The target was a SWIM zinc finger family protein from Bacteroidota.

Target sequence: MSEEQTTQLAPDSSSLKAGKDLANDRKWLNYQSNARVLWGEVQGSGKDPYRTQIDLQNIAFKCSCPSRKFPCKHGLGLLFLVAKKNGEIPQVEAEPTWVSEWMNKRTEKIETKAKKEEA

Starting antibody Fv, numbered sequentially along each chain: VH: EVQLVESGGGLVKPGGSLRLSCAASGFSISRSTMHWVRQAPGKGLEWVSSILGSLGFTYYADSVKGRFTISRDNSGNSLFLQMNSLRVEDTAVYYCAREYVYYKKSGPRVNLFNWGQGTLVTVSS VL: QSVLTQTPSASGTPGQRVTISCSGSRSNIGRMAVYWFQQFPGAAPQLLIYRNNQRPSGVPARFSGSKSDTSASLAISGLRSEDEAHYYCAARESTKHRWVFGGGTKVTVL

Modelled complex:
Amino acid sequence: MSEEQTTQLAPDSSSLKAGKDLANDRKWLNYQSNARVLWGEVQGSGKDPYRTQIDLQNIAFKCSCPSRKFPCKHGLGLLFLVAKKNGEIPQVEAEPTWVSEWMNKRTEKIETKAKKEEA
Amino acid sequence: EVQLVESGGGLVKPGGSLRLSCAASGFSISRSTMHWVRQAPGKGLEWVSSILGSLGFTYYADSVKGRFTISRDNSGNSLFLQMNSLRVEDTAVYYCAREYVYYKKSGPRVNLFNWGQGTLVTVSS
Amino acid sequence: QSVLTQTPSASGTPGQRVTISCSGSRSNIGRMAVYWFQQFPGAAPQLLIYRNNQRPSGVPARFSGSKSDTSASLAISGLRSEDEAHYYCAARESTKHRWVFGGGTKVTVL
Repeated sequence: MSEEQTTQLAPDSSSLKAGKDLANDRKWLNYQSNARVLWGEVQGSGKDPYRTQIDLQNIAFKCSCPSRKFPCKHGLGLLFLVAKKNGEIPQVEAEPTWVSEWMNKRTEKIETKAKKEEA
Repeated sequence: EVQLVESGGGLVKPGGSLRLSCAASGFSISRSTMHWVRQAPGKGLEWVSSILGSLGFTYYADSVKGRFTISRDNSGNSLFLQMNSLRVEDTAVYYCAREYVYYKKSGPRVNLFNWGQGTLVTVSS
Repeated sequence: QSVLTQTPSASGTPGQRVTISCSGSRSNIGRMAVYWFQQFPGAAPQLLIYRNNQRPSGVPARFSGSKSDTSASLAISGLRSEDEAHYYCAARESTKHRWVFGGGTKVTVL
């Protein structure tokens, strides 16, 4: 996935610019992926870092930031960081609980819908 | 039932090109991570390339980077491998493979890894 | 050659236990899940073990996987003639988005 593909996901030009500014290792406390999800914790303007995650199998974004944009700048920033590194980011099998909770609920919903469509 | 059917293999001279196809059924290719894995005659398995789920990030083995291109047609539910500047060492059976992770409500995460039957590519003078 | 090092062959008589080893590094087996694939002669590989020790539906319980540190092991208890095949370990790399495979182990049933 290129910077161009990530640019197409941005809801507006201000989100795009803010996302590109976040594509910097220094901004992220951590970020990792496995086969199904990409996640990270990023310092925002508040006291606690924001928790951002991206479903890699069925594209979707979740972030703990207060933004109502989808994707928010933090999700875009993480994707731009991955693109900047040519997709070469840390991988680990284990997920934080907050990632597994979101992903499991999403997977259940998707699988239920797929079974209805097959029936 | 999940099925993966490769085609497009054949005999080609060094420096030539081939385009491999993989027709998928029983699942949506756009939601899965798809792989090309090859096996030279009498040898082991070697990962070649991947295209990642919905985002479509692409990855290549160092030995094929710049020469091979992975792509897909989501509406046709098909995966492709464009192979250029072929070398004798590219001779192998090429497998299409699907990777997908799901969760059953009452069980642990399940990782699927489905393989096609393969298509033979022979690069020879 | 292969990034993961496997014993090249193993053999046993029916009913015996056969163990296959797979050695890697911190950046693959150490941090990432181990998979095992079974390949019968002339056939495509099939998933045998995922996430170190999990069996897909239809894989008999006599196949078991484990890992410790940067090494993994596949055990076949109660060996049967139908287990004669090549077995490959595999893992993702934590430092690069790629899969790495072992060189394969040929299991022979005597």

All structures and effects on binding here are a model's best guesses, not measurements.

## Design 1: heavy 99 and 102

Heavy E99→D + heavy Y102→F was predicted to bind worse than the starting design, the first reference. In CDR-H3, E99 had grazed target A35 and Y102 had rested against target E111. One substitution shortened an acid and the other removed a hydroxyl. Conservative as they were, the pair could not be placed reliably on the target, and neither could be singled out.

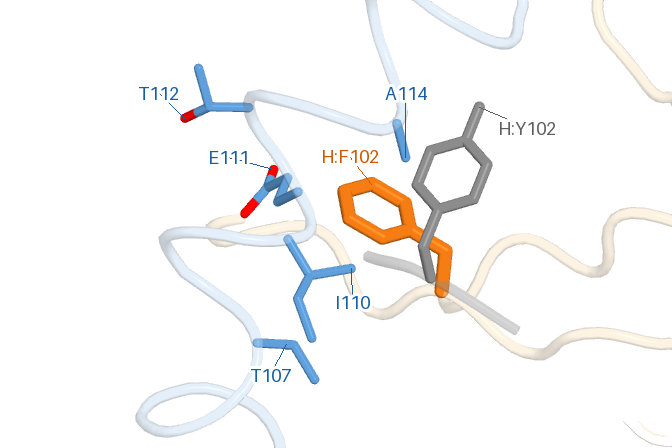
Heavy Y102→F near target T107, I110 and E111, with the old side chain gray, the new one orange and target residues blue. In every panel, a dashed line is a polar contact in that particular model; the description keeps to bonds found in a majority of the models.

## Design 2: light 32 and 96

With light M32→F + light K96→Y, predicted binding was much weaker. M32 in CDR-L1 had lain against target Q91 and V92, while K96 in CDR-L3 had hydrogen-bonded to target Q91 through its backbone. Two rigid rings in place of flexible chains may have crowded this loop, but no dependable complex emerged to show it.

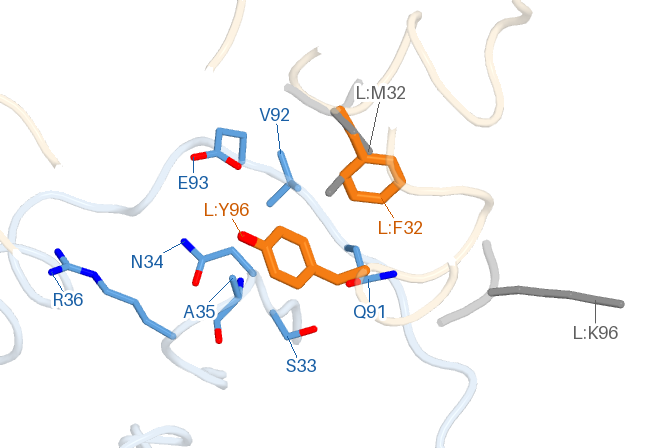
Light M32→F + light K96→Y, overlaid on the earlier pose near target Q91, V92 and E93.

## Design 3: heavy 55 and 100

Heavy L55→K + heavy Y100→L gave a far poorer predicted binder. L55 in CDR-H2 had nestled among target M1, L56, I59 and L79, and Y100 in CDR-H3 had leaned on target Q57. The variant's placement was uncertain. Burying lysine's charge in such a hydrophobic patch would be costly, though losing the tyrosine ring may also have mattered.

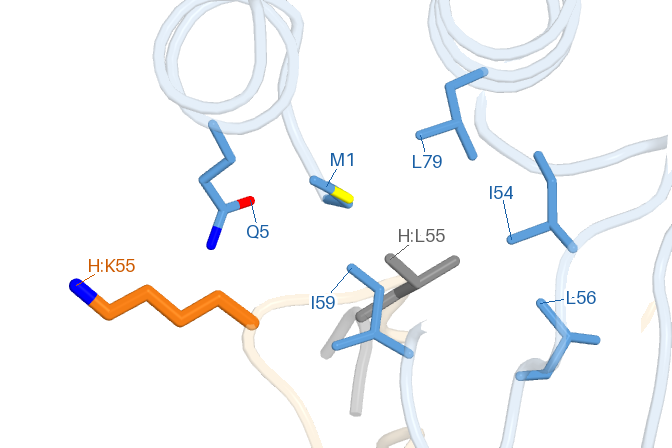
Heavy L55→K, overlaid on the earlier pose near target M1, L56, I59 and L79.

## Design 4: heavy 55 and 57

Heavy L55→K + heavy F57→Y was computed to be strongly unfavorable. F57 had shared the hydrophobic patch with L55, touching target M1, L79 and V82, so both substitutions added polar groups there. Again the model settled on no clear binding mode. The lysine, common to designs 3 and 4, was the natural suspect, although it was never tested alone.

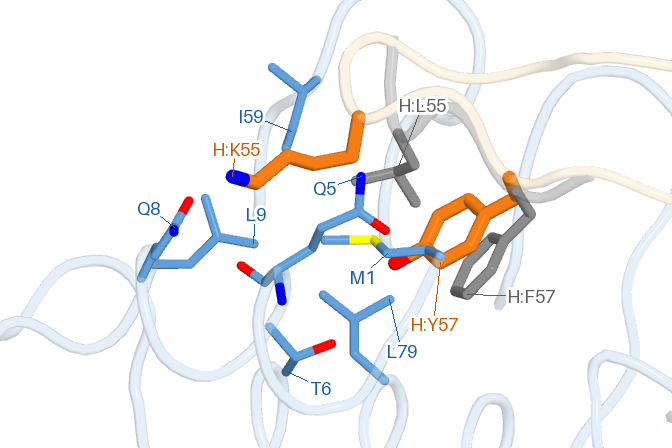
Heavy L55→K + heavy F57→Y, overlaid on the earlier pose near target M1, I59 and L79.

## Design 5: heavy 103 and light 97

Heavy Y103→L + light H97→R was predicted to improve binding greatly. L103 in CDR-H3 kept the tyrosine's contacts with helical target residues N104 and T107. R97 in CDR-L3 retained the histidine's backbone hydrogen bond to target E88 and its packing against target Q91, and added hydrogen bonds to target S33, Q91 and the N34 backbone.

Elsewhere, heavy F57 reached target G87 and heavy R109 formed a salt bridge with target E93, while heavy K105 left target E108. Arginine's reach and multiple hydrogen-bond donors offered a plausible explanation, but the leucine may have contributed too. Both were carried into the new reference.

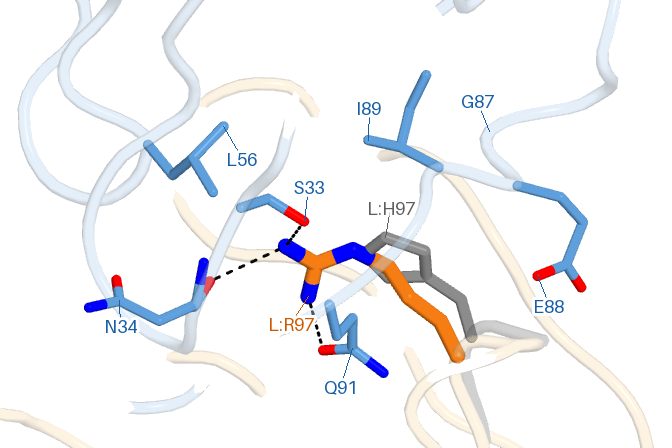
Light H97→R with target S33, N34, E88 and Q91.

## Design 6: heavy 57 and 103

Heavy F57→E + heavy L103→Y was predicted to bind far worse than the new reference, and yielded no trustworthy complex. F57 had covered target M1, V82, A83 and G87, a largely nonpolar surface ill suited to a carboxylate. The other substitution restored the starting tyrosine beside target N104 and T107. Since that tyrosine had allowed a defined complex before, the glutamate seemed the likelier cause.

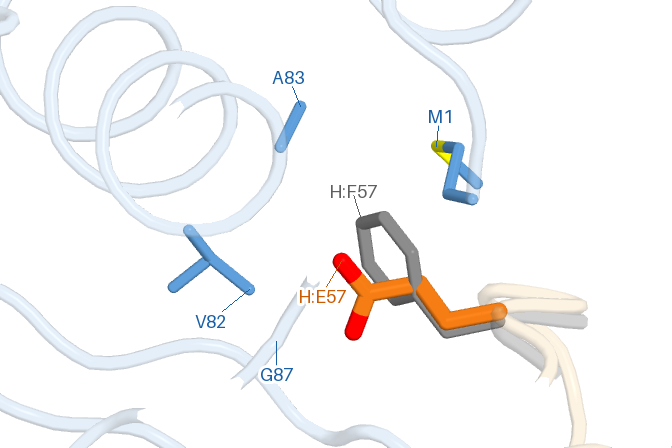
Heavy F57→E with target M1, V82, A83 and G87.

## Design 7: heavy 53 and 110

Predicted binding was stronger with heavy G53→A + heavy V110→I. G53 in CDR-H2 had only brushed target L56, whereas alanine settled against target Q57. Position 110 in CDR-H3 made no persistent target contact with either side chain. Heavy F57 also gained contact with target N86, and light K96 lost its packing against target E88. The added methyl at 53 may have filled a small gap, but an indirect effect of I110 remained possible. The reference took on both.

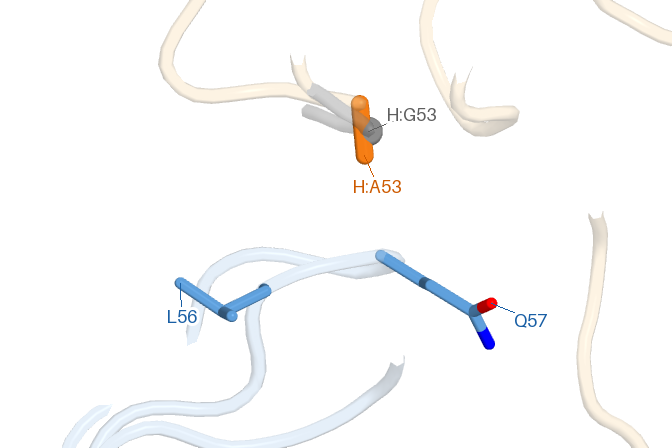
Heavy G53→A with target L56 and Q57.

## Design 8: light 97

Light R97→N was predicted to impair binding. Asparagine kept the interactions with target E88 and Q91 and hydrogen-bonded to the target G87 backbone, but no longer reached target S33 or N34. Heavy S54 gained a hydrogen bond to the target L56 backbone, while two others were lost, from light R31 to target E93 and from light E93 to target Q91. This single substitution suggested that a shorter, neutral side chain could not tie the target's segments together as arginine had.

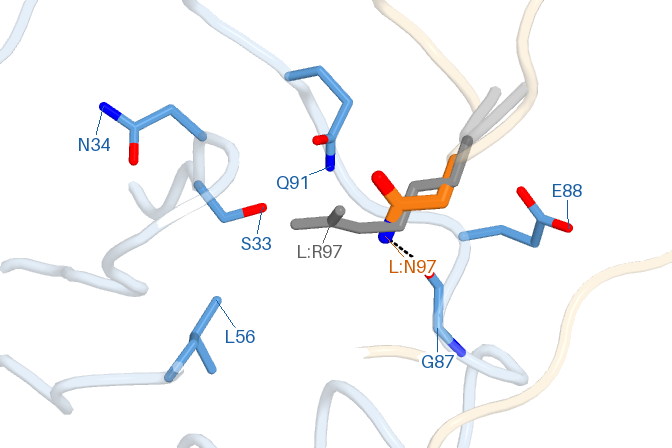
Light R97→N with target S33, N34, G87, E88 and Q91.

## Design 9: light 33

Light A33→G produced a better predicted binder. The alanine in CDR-L1 had touched target E93, and glycine had no lasting target contact. Meanwhile, heavy R109 gained a hydrogen bond to the backbone of that same glutamate. Removing a methyl may have let target E93 settle closer to the arginine, so giving up one contact could have helped another. This design became the reference.

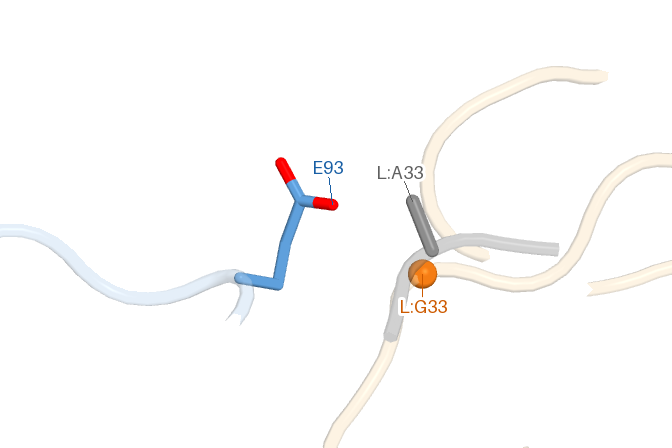
Light A33→G beside target E93.

## Design 10: heavy 109 and light 94

Heavy R109→P + light S94→A was computed to be unfavorable. R109 in CDR-H3 had formed salt bridges with target E93 and E95 and a hydrogen bond to the E93 backbone, despite lying near the like-charged target R36. Proline kept only the packing against target R36. In CDR-L3, A94 preserved serine's backbone pairing with target Q91. The visible losses thus pointed to position 109, without clearing the alanine.

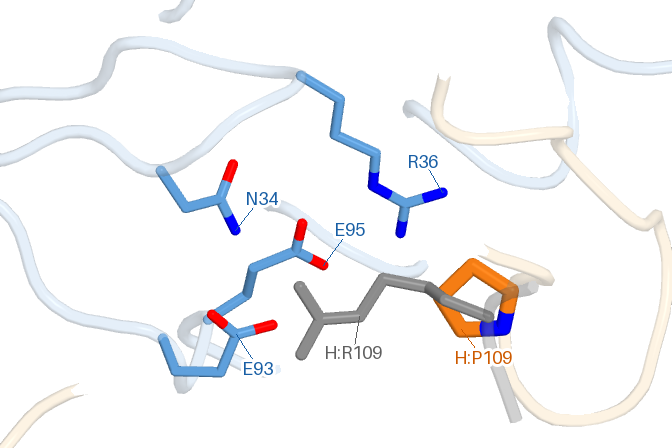
Heavy R109→P with target R36, E93 and E95.

## Design 11: light 32

Light M32→F on its own was predicted to bind much worse. Methionine had fitted against target Q91 and V92, but with phenylalanine the model found no convincing arrangement. A flexible, unbranched chain probably suited this spot better than a broad ring. This substitution might therefore have been enough to account for design 2, leaving light K96→Y unjudged.

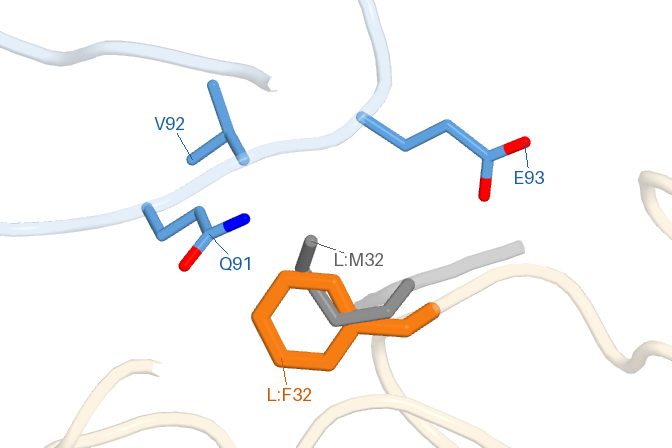
Light M32→F with target Q91, V92 and E93.

## Design 12: heavy 58 and light 92

For heavy T58→H + light R92→F, predicted binding was far weaker. T58 in CDR-H2 had skimmed target N86, and R92 in CDR-L3 had hydrogen-bonded to target Q91. Phenylalanine's side chain cannot make such a bond, and histidine added bulk at the interface edge. With the variant's position unresolved, the two effects could not be separated.

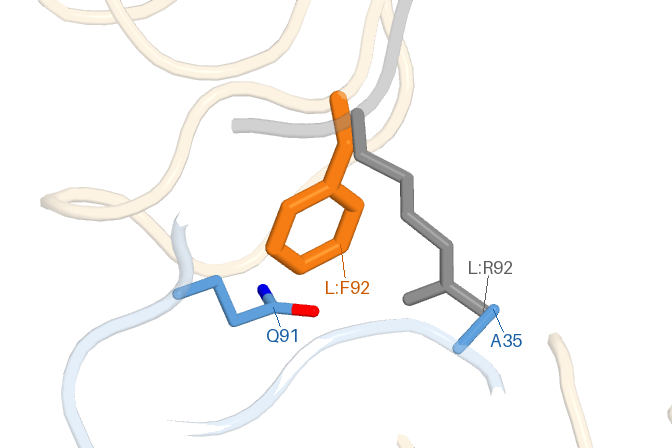
Light R92→F, overlaid on the earlier pose near target A35 and Q91.

## Design 13: heavy 103 and light 33

Heavy L103→P + light G33→R was predicted to impair binding severely. In the current reference, L103 lay against target R36 and helical target residues M103, R106, T107 and I110. Proline sat further along, by target I110, E111 and A114. R33 touched target E93 without forming a salt bridge, and that glutamate lost both its salt bridge to heavy R109 and its backbone bond to light R31.

Heavy Y59 switched its hydrogen bond from target N86 to G87, and heavy R31 touched target Q57. Crowding at light 33 would agree with glycine's advantage over alanine, but proline may also have distorted CDR-H3.

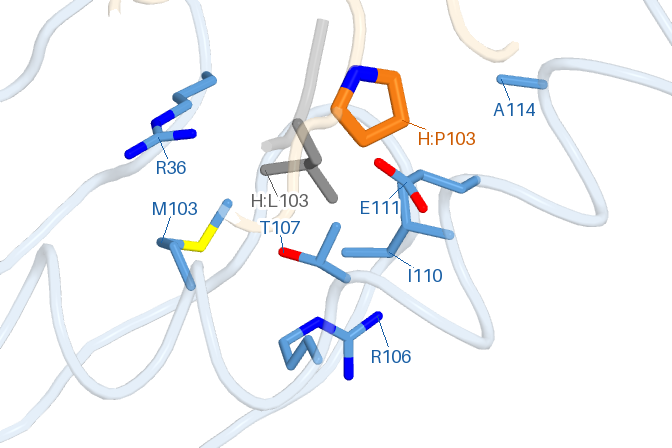
Heavy L103→P with target R36, M103, T107, I110, E111 and A114.

## Design 14: heavy 103 and light 96

Heavy L103→I + light K96→D made a much poorer predicted binder. Isoleucine touched only target N104, abandoning leucine's broad footing, perhaps because it branches closer to the backbone. D96 kept the backbone bond to target Q91 but reversed the charge near an acidic target loop. Hydrogen bonds from light R97 to target E88 and from heavy Y59 to target N86 disappeared, while heavy R31 met target Q57. Shape, charge or both could have been responsible.

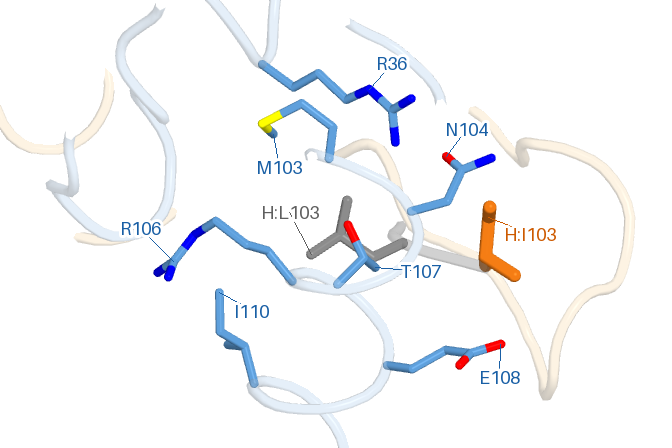
Heavy L103→I with target R36, M103, N104, R106, T107 and I110.

## Design 15: heavy 27 and 109

Heavy F27→L + heavy R109→F was computed to be highly unfavorable. Position 27 in CDR-H1 had no regular target contact before or after, though it could have affected loop shape. F109 still lay against target R36 and E95, but the salt bridges and hydrogen bond were gone, and heavy L103 lost touch with target T107. As with proline, losing the positive charge probably hurt. The contacts did not clearly explain why this pair fared so much worse.

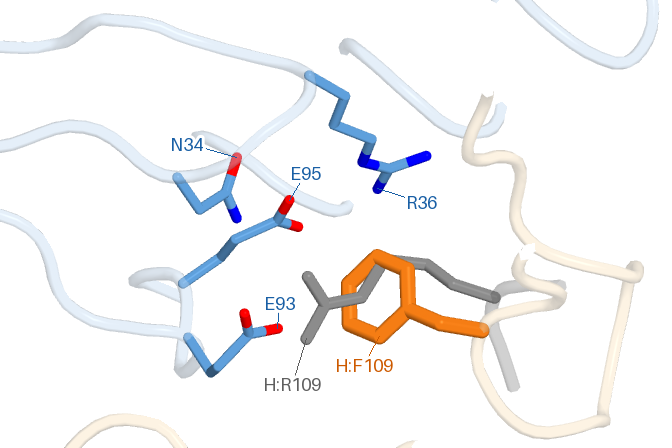
Heavy R109→F with target R36, E93 and E95.

## What the predictions favored

The best was design 9, carrying heavy G53→A + heavy Y103→L + heavy V110→I + light A33→G + light H97→R. It was predicted to bind far better than the start, with a confidently modelled interface.

Final sequence: VH: EVQLVESGGGLVKPGGSLRLSCAASGFSISRSTMHWVRQAPGKGLEWVSSILASLGFTYYADSVKGRFTISRDNSGNSLFLQMNSLRVEDTAVYYCAREYVYLKKSGPRINLFNWGQGTLVTVSS VL: QSVLTQTPSASGTPGQRVTISCSGSRSNIGRMGVYWFQQFPGAAPQLLIYRNNQRPSGVPARFSGSKSDTSASLAISGLRSEDEAHYYCAARESTKRRWVFGGGTKVTVL

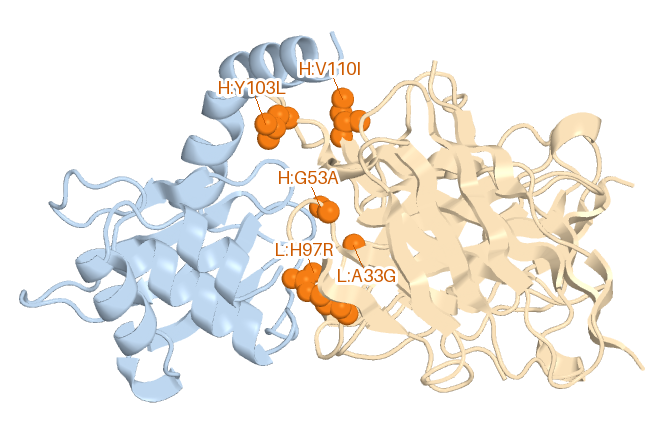
The final complex, with the target pale blue, the binder pale orange and side chains that differ from the start as orange spheres.

On the heavy chain, the predictions favored nonpolar L55 and F57 over the patch around target M1, I59, L79 and V82, with A53 against target Q57 and S54 pairing with the target L56 backbone. They also favored leucine at 103 against the target helix and arginine at 109 between target E93 and E95. Most of this evidence came from paired substitutions.

On the light chain, CDR-L3 held target Q91 through several hydrogen bonds, many from its backbone. Single substitutions supported a long hydrogen-bond donor at 97, flexible methionine at 32, and glycine at 33 to leave room for target E93.

The predictions argued against charges on the hydrophobic patch, a ring at light 32, added bulk at light 33, proline or isoleucine at heavy 103, and loss of the arginines facing the target's E88–E95 loop.